The target was a putative gamma-glutamylcyclotransferase from a Deltaproteobacteria bacterium. Its binding site brought together short stretches of helix, strand and loop, mixing nonpolar side chains with charged and polar groups.

Target sequence: MTGALFVYGTLMSEAVMRSLTGRGFPRRRATLLGYGCGVSDAGYPFITPRTGGHVEGLLVEGLDAESLRRLDRYEDEGRLYLRRSVEVLADGGRIACDTYVGNLAVLRPVATAG

Starting binder, 81 residues: GDARRLFLAAVRALKRLLEPELPKADDDDRALLRFLIARLDEIERSGSFSAEARAVVRKYLKALFALMREREFRRERRRQQ

All structures and outcomes here were computed, so they reflect a model's judgment of the interface and not an experiment.

The binder used its second and third helices. The second ran from target E14 and R27, past G9, T10 and P45, to the V39–G43 stretch. The third lay against target A42, Y44, Y74, E75, T10, V16 and A15. Each design was compared with the working design, the best one so far, which at first was the starting binder.

Design 1 combined L36Y and S46T, and predicted affinity decreased. In the binder's second helix, L36 had only grazed target T10, while S46 hydrogen-bonded to the backbone of target D41. The variant had no reliable pose, so either the bulkier ring or the branched threonine could have been responsible.

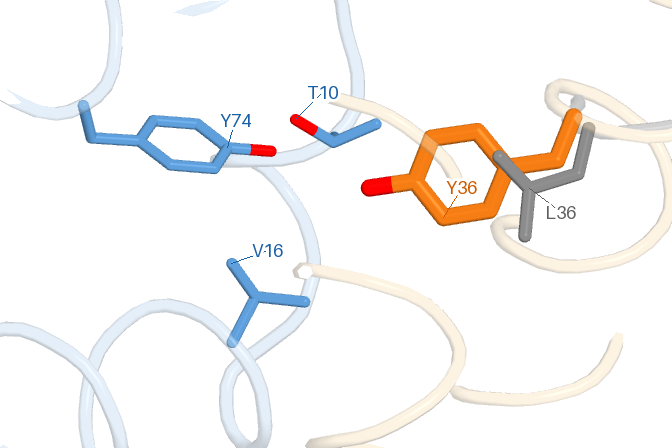
L36Y laid onto the earlier pose near target T10, V16 and Y74, with the old side chain gray, the new one orange and target residues blue. Dashes in these pictures mark polar contacts in a single prediction; the text follows the consensus of the predictions, so the two can differ.

Design 2, with D28V and L67I, was predicted to impair binding. Binder D28 had formed a salt bridge with target R27 and a hydrogen bond to the backbone of E14, albeit close to that residue's negative charge. A valine side chain can do neither. Binder L67 had merely brushed target A15, making D28V the likelier culprit, though the model could not place this variant with confidence.

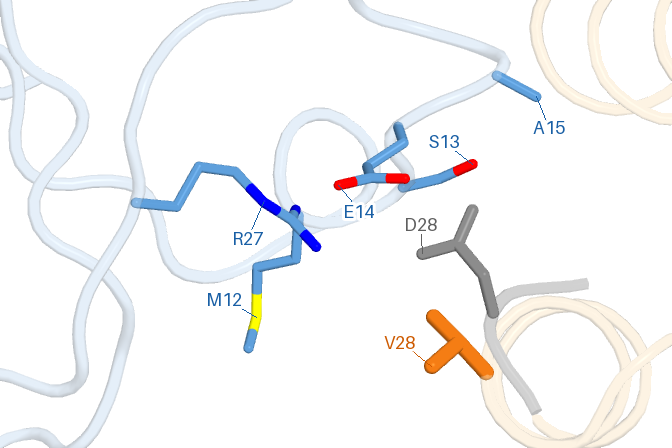
D28V near target S13, E14, A15 and R27.

The single change in design 3, A66V, was expected to reduce affinity. Binder A66, in the third helix, had rested against target V16, and with valine no dependable pose emerged. The spot may have been too tight for a branched side chain, and valine also suits a helix less well than alanine.

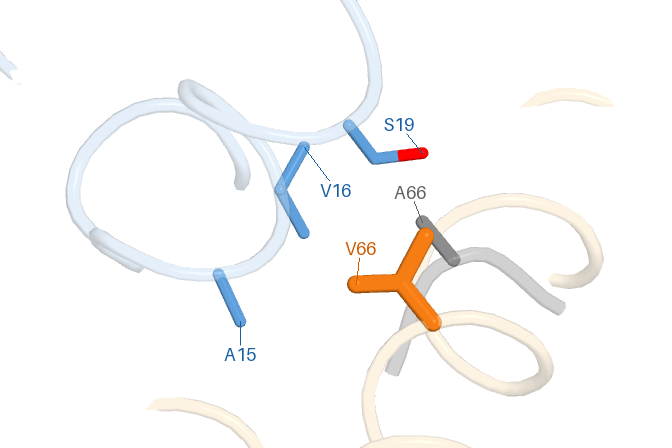
A66V beside target A15, V16 and S19.

For S48K and K59E in design 4, the predicted effect was negative. Binder S48, in the loop between the two helices, had lightly touched target D41 and A42. Binder K59 had lain against target Y74 and paired with E75, so the charge reversal would have set one acid against another. That was a plausible cause, but the pose was uncertain and the two changes were not separated.

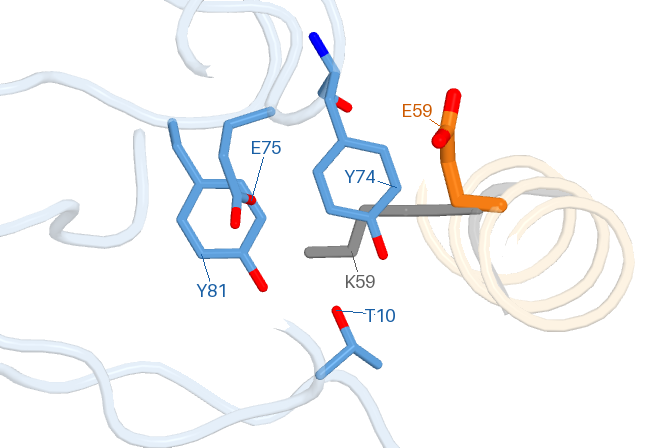
K59E laid onto the earlier pose near target T10, Y74, E75 and Y81.

Design 5 made one change, E52Q, and predicted affinity increased greatly. Early in the binder's third helix, E52 had made only glancing contact with target Y44 and L80, whereas glutamine settled against L80 and V106. Binder Y60 also gained a hydrogen bond to the target G43 backbone, while binder R39 left P45. Neutral glutamine probably fitted this greasy patch more easily than a carboxylate held at the same length. This became the working design.

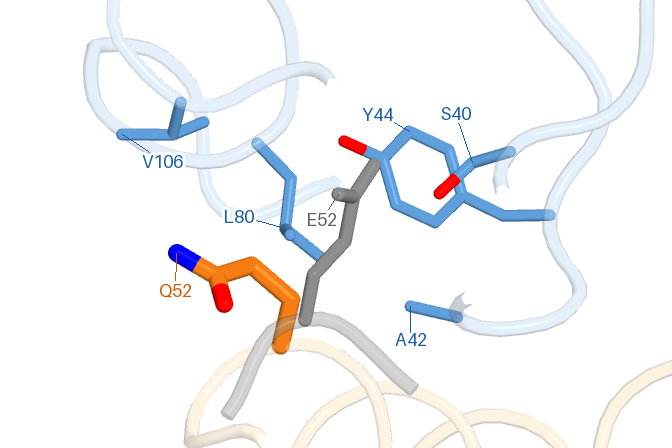
E52Q among target A42, Y44, L80 and V106.

Design 6 paired K62Y with A63V and was predicted to impair binding severely. Binder K62 had leaned on target Y74, but the tyrosine found no lasting partner. Binder V63 kept alanine's contact with target T10 and added V16, yet binder F35 came away from G9 and T10. The extra bulk at 63 may have pushed the neighboring helix off the surface, although the pair left that unproven.

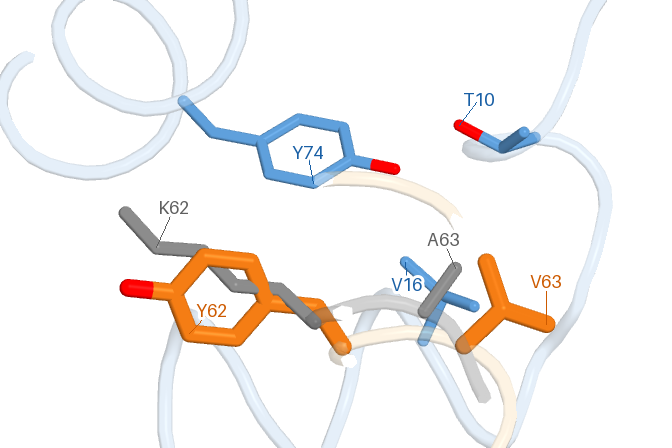
A63V and K62Y near target T10, V16 and Y74.

Design 7 introduced S48N, Q52D, A55K and V56A, which together were expected to enhance affinity. Binder N48 turned a faint contact into packing on target D41 and A42, with hydrogen bonds to both the side chain and backbone of D41. Binder D52 gave up glutamine's packing but formed a salt bridge with target R79 and a backbone hydrogen bond to Y44, so an acid could work here when it had a partner.

Binder K55, where alanine had made no steady contact, paired with target D76 and lay on L80, despite the like charge of nearby R79. The smaller binder A56 lost L80 but stayed on Y44 and hydrogen-bonded to it through its backbone. The new polar network probably explained the gain, though no single change could be credited. All four were carried forward.

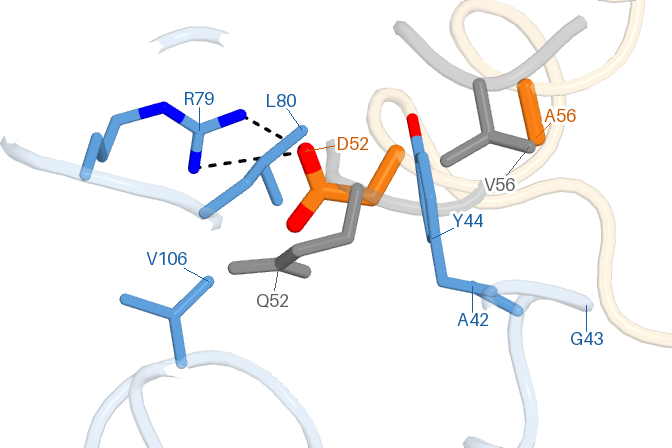
Q52D and V56A near target Y44, R79, L80 and V106.

With F35L and A63L in design 8, predicted affinity decreased sharply. Binder L35 kept phenylalanine's contacts with target G9 and T10 but fell short of P45. Binder L63 reached V16 as well as T10, much as valine had, while binder Y60 lost T10 and binder K59 lost its salt bridge to E75. Enlarging residue 63 had again accompanied a disturbance around target T10, which suggested crowding.

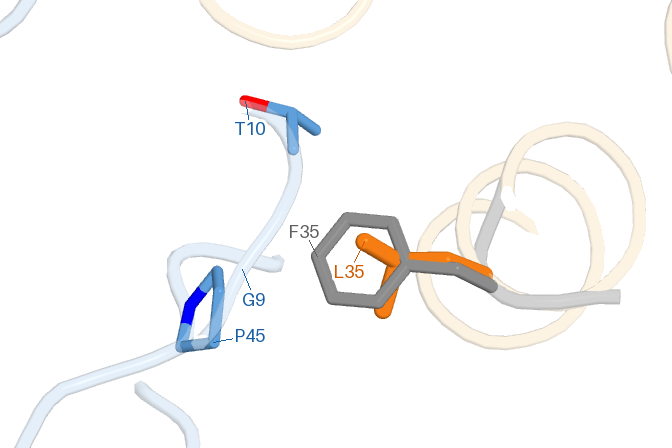
F35L against target G9, T10 and P45.

The predicted effect of E42V and L61Q in design 9 was positive. Binder residue 42 sat on target V39 before and after, and residue 61 had no steady contact in either form. Valine may have been a better nonpolar partner for V39, and it removed an acid from the vicinity of target D41, but the contacts did not really explain the gain. Both changes joined the working design.

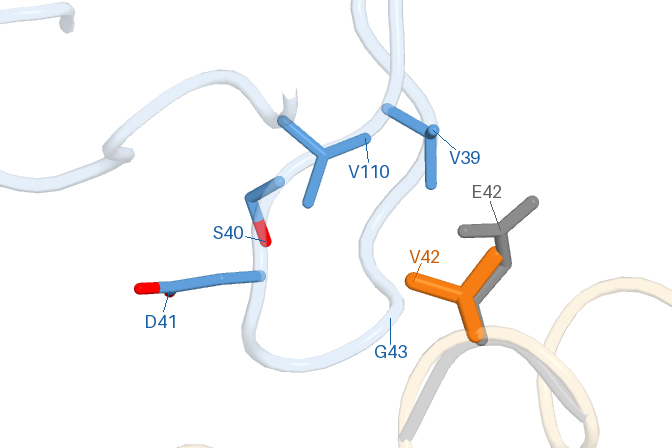
E42V near target V39, D41, G43 and V110.

Design 10 carried K62Y alone and left predicted affinity essentially unchanged. Binder K62 by then had no regular partner, while tyrosine packed against target S19 and L20 and hydrogen-bonded to S19. These additions brought no net benefit, and the change was not kept. Its tolerance here pointed toward A63V as the problem in design 6, though the surrounding sequence differed.

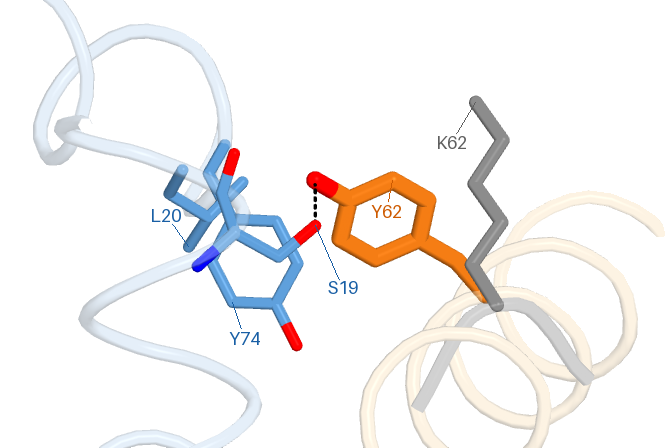
K62Y near target S19, L20 and Y74.

Design 11, with F35K and A66D, was expected to reduce affinity substantially. Binder F35 had covered target G9, T10 and P45, and binder A66 had rested on A15. No credible pose was found. Both changes put charges at largely nonpolar contacts, where shedding water would presumably be costly.

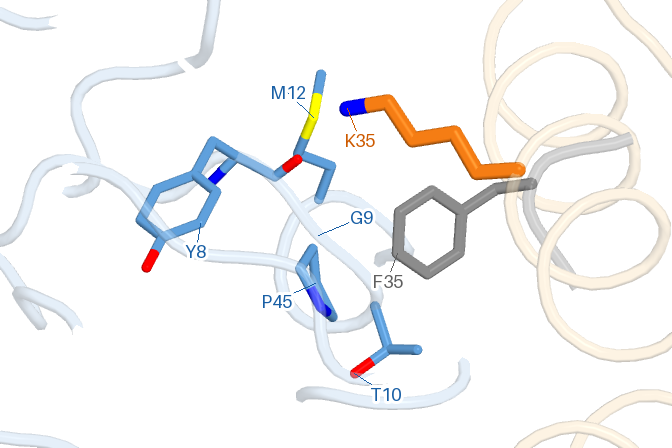
F35K laid onto the earlier pose near target G9, T10 and P45.

In design 12, R39W alone had a strongly negative predicted effect. Binder R39, in the second helix, had lain across target V39 and P45, and the tryptophan variant could not be docked with any certainty. The broad, rigid indole may not have fitted where a flexible arginine could.

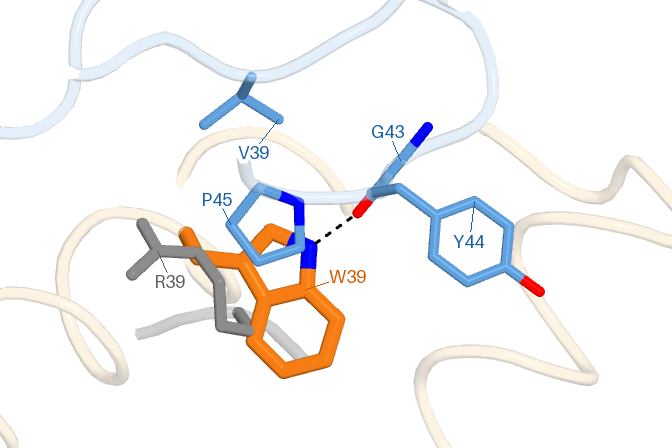
R39W near target V39, G43, Y44 and P45.

F35S and Y60M, in design 13, made little difference to predicted affinity. Binder S35 lost all of phenylalanine's packing, and binder M60 only skimmed target G43, without tyrosine's hydrogen bond or its contact with T10. Binder R39 picked up a hydrogen bond to the G43 backbone, while the salt bridge from binder K59 to target E75 disappeared. The contacts did not explain why so much loss was tolerated, but neither aromatic ring appeared indispensable. The working design stayed as it was.

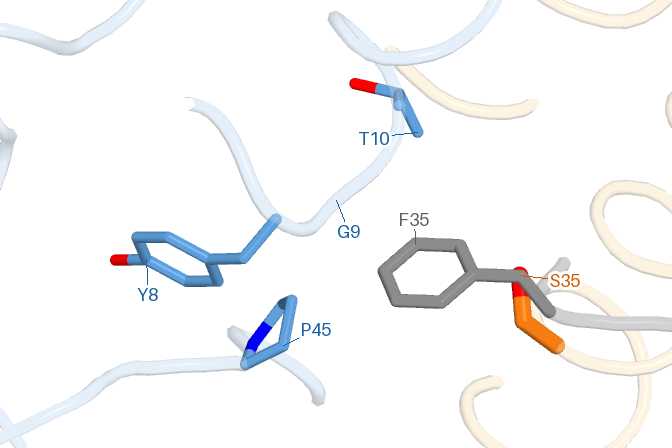
F35S near target Y8, G9, T10 and P45.

Design 14 brought R39Y and D52V, and the predicted effect was about neutral. Binder Y39 retained arginine's contacts with target V39 and P45 and added G43 and Y44, so an aromatic ring could be accommodated. Binder V52 kept the backbone hydrogen bond to Y44 and exchanged the R79 salt bridge for packing on A42, Y44, L80 and V106. This looked like an even trade, although the two changes could have offset each other. Neither was retained.

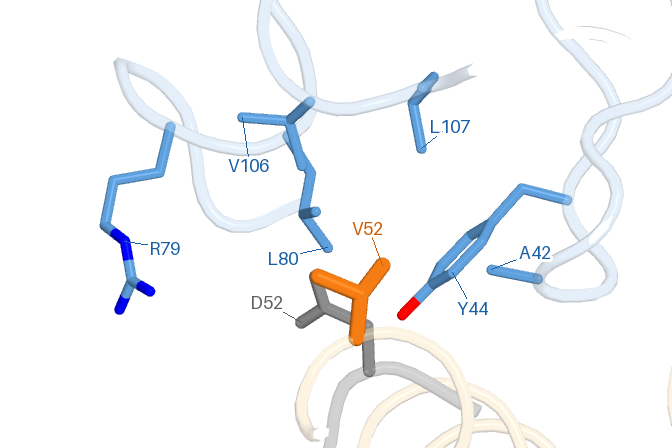
D52V among target A42, Y44, R79, L80 and V106.

Design 15 made A56N and V57L and was predicted to improve binding. Binder N56 preserved alanine's packing and backbone hydrogen bond with target Y44, and added hydrogen bonds to the backbone of A42 and G43. Binder residue 57 had no steady target contact as either valine or leucine. The asparagine amide was thus the likelier source of the gain, though leucine may have steadied the helix. The pair was adopted, even though binder R39 left P45 and binder N48 lost its bond to the D41 backbone.

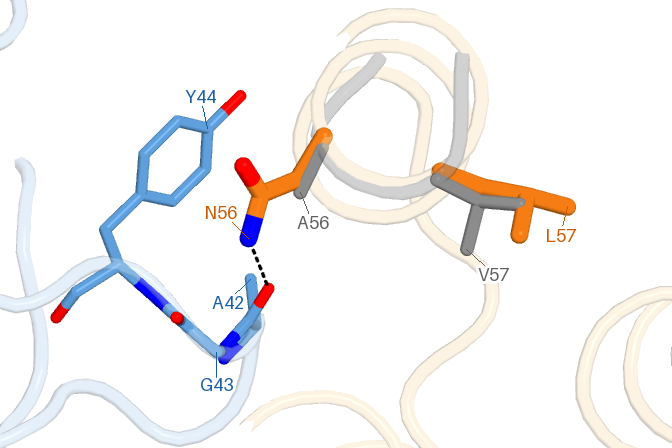
A56N and V57L near target A42, G43 and Y44.

When design 16 combined R39W with A51P, predicted affinity decreased steeply. Binder W39 stayed on target V39 but swapped arginine's contact with G43 for P45. Binder residue 51 had no steady target contact either way, though proline could have altered the start of the third helix. Packing also loosened between binder L32 and target T10, S46 and target D41, and N48 and target A42.

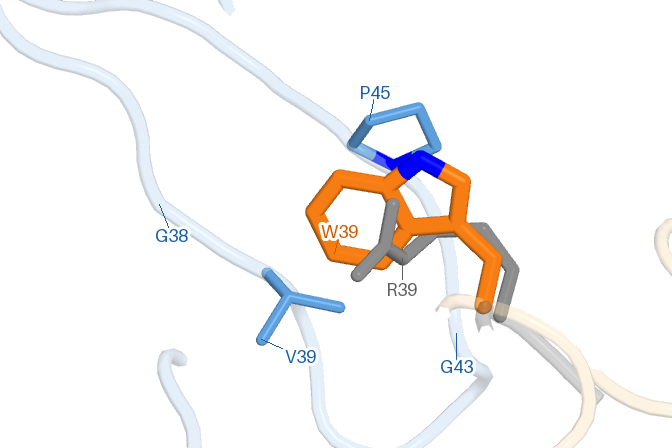
R39W near target G38, V39, G43 and P45.

Design 17 applied R39W by itself to the same working design and was predicted to impair binding greatly. Tryptophan again traded target G43 for P45, and binder N48 regained its bond to the D41 backbone. Proline was therefore not needed for the drop in design 16. These modest shifts did not account for so large a penalty, but since tyrosine had been tolerated in design 14, the size or shape of the indole was a reasonable suspect.

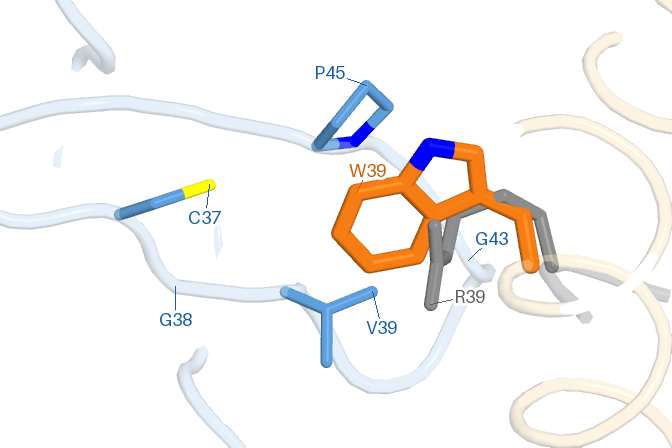
R39W near target C37, G38, V39, G43 and P45.

The best overall was design 15, which had a confidently modelled interface and much higher predicted affinity than the starting binder. It carried E42V, S48N, E52D, A55K, V56N, V57L and L61Q.

Final binder: GDARRLFLAAVRALKRLLEPELPKADDDDRALLRFLIARLDVIERSGNFSADARKNLRKYQKALFALMREREFRRERRRQQ

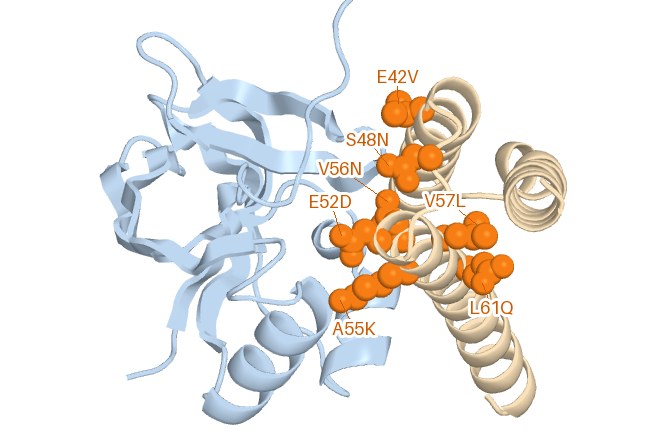
The final complex, with the target pale blue, the binder pale orange and side chains that differ from the start as orange spheres.

Taken together, the predictions favored a binder that gripped the target's D41–Y44 stretch with small polar side chains: serine at binder position 46 and asparagines at 48 and 56. Position 52 gave the clearest single gain, and it suited either an uncharged residue packing on target L80 and V106 or an aspartate paired with R79. The best design also set lysines at binder 55 and 59 against target D76 and E75, and valine at 42 against V39, though their individual contributions were not isolated.

Elsewhere the predictions favored a close fit, with alanine at binder 66, probably alanine at 63, and arginine or possibly tyrosine at 39. Binder F35 and Y60 covered the area around target T10 but could be replaced together, and extra contacts from 62 added no predicted affinity. The clearest things to avoid were tryptophan at 39 and valine at 66. On weaker evidence from paired changes, the predictions also disfavored bulk at 63, charge at 35 or 66, an acid at 59 and loss of the aspartate at 28.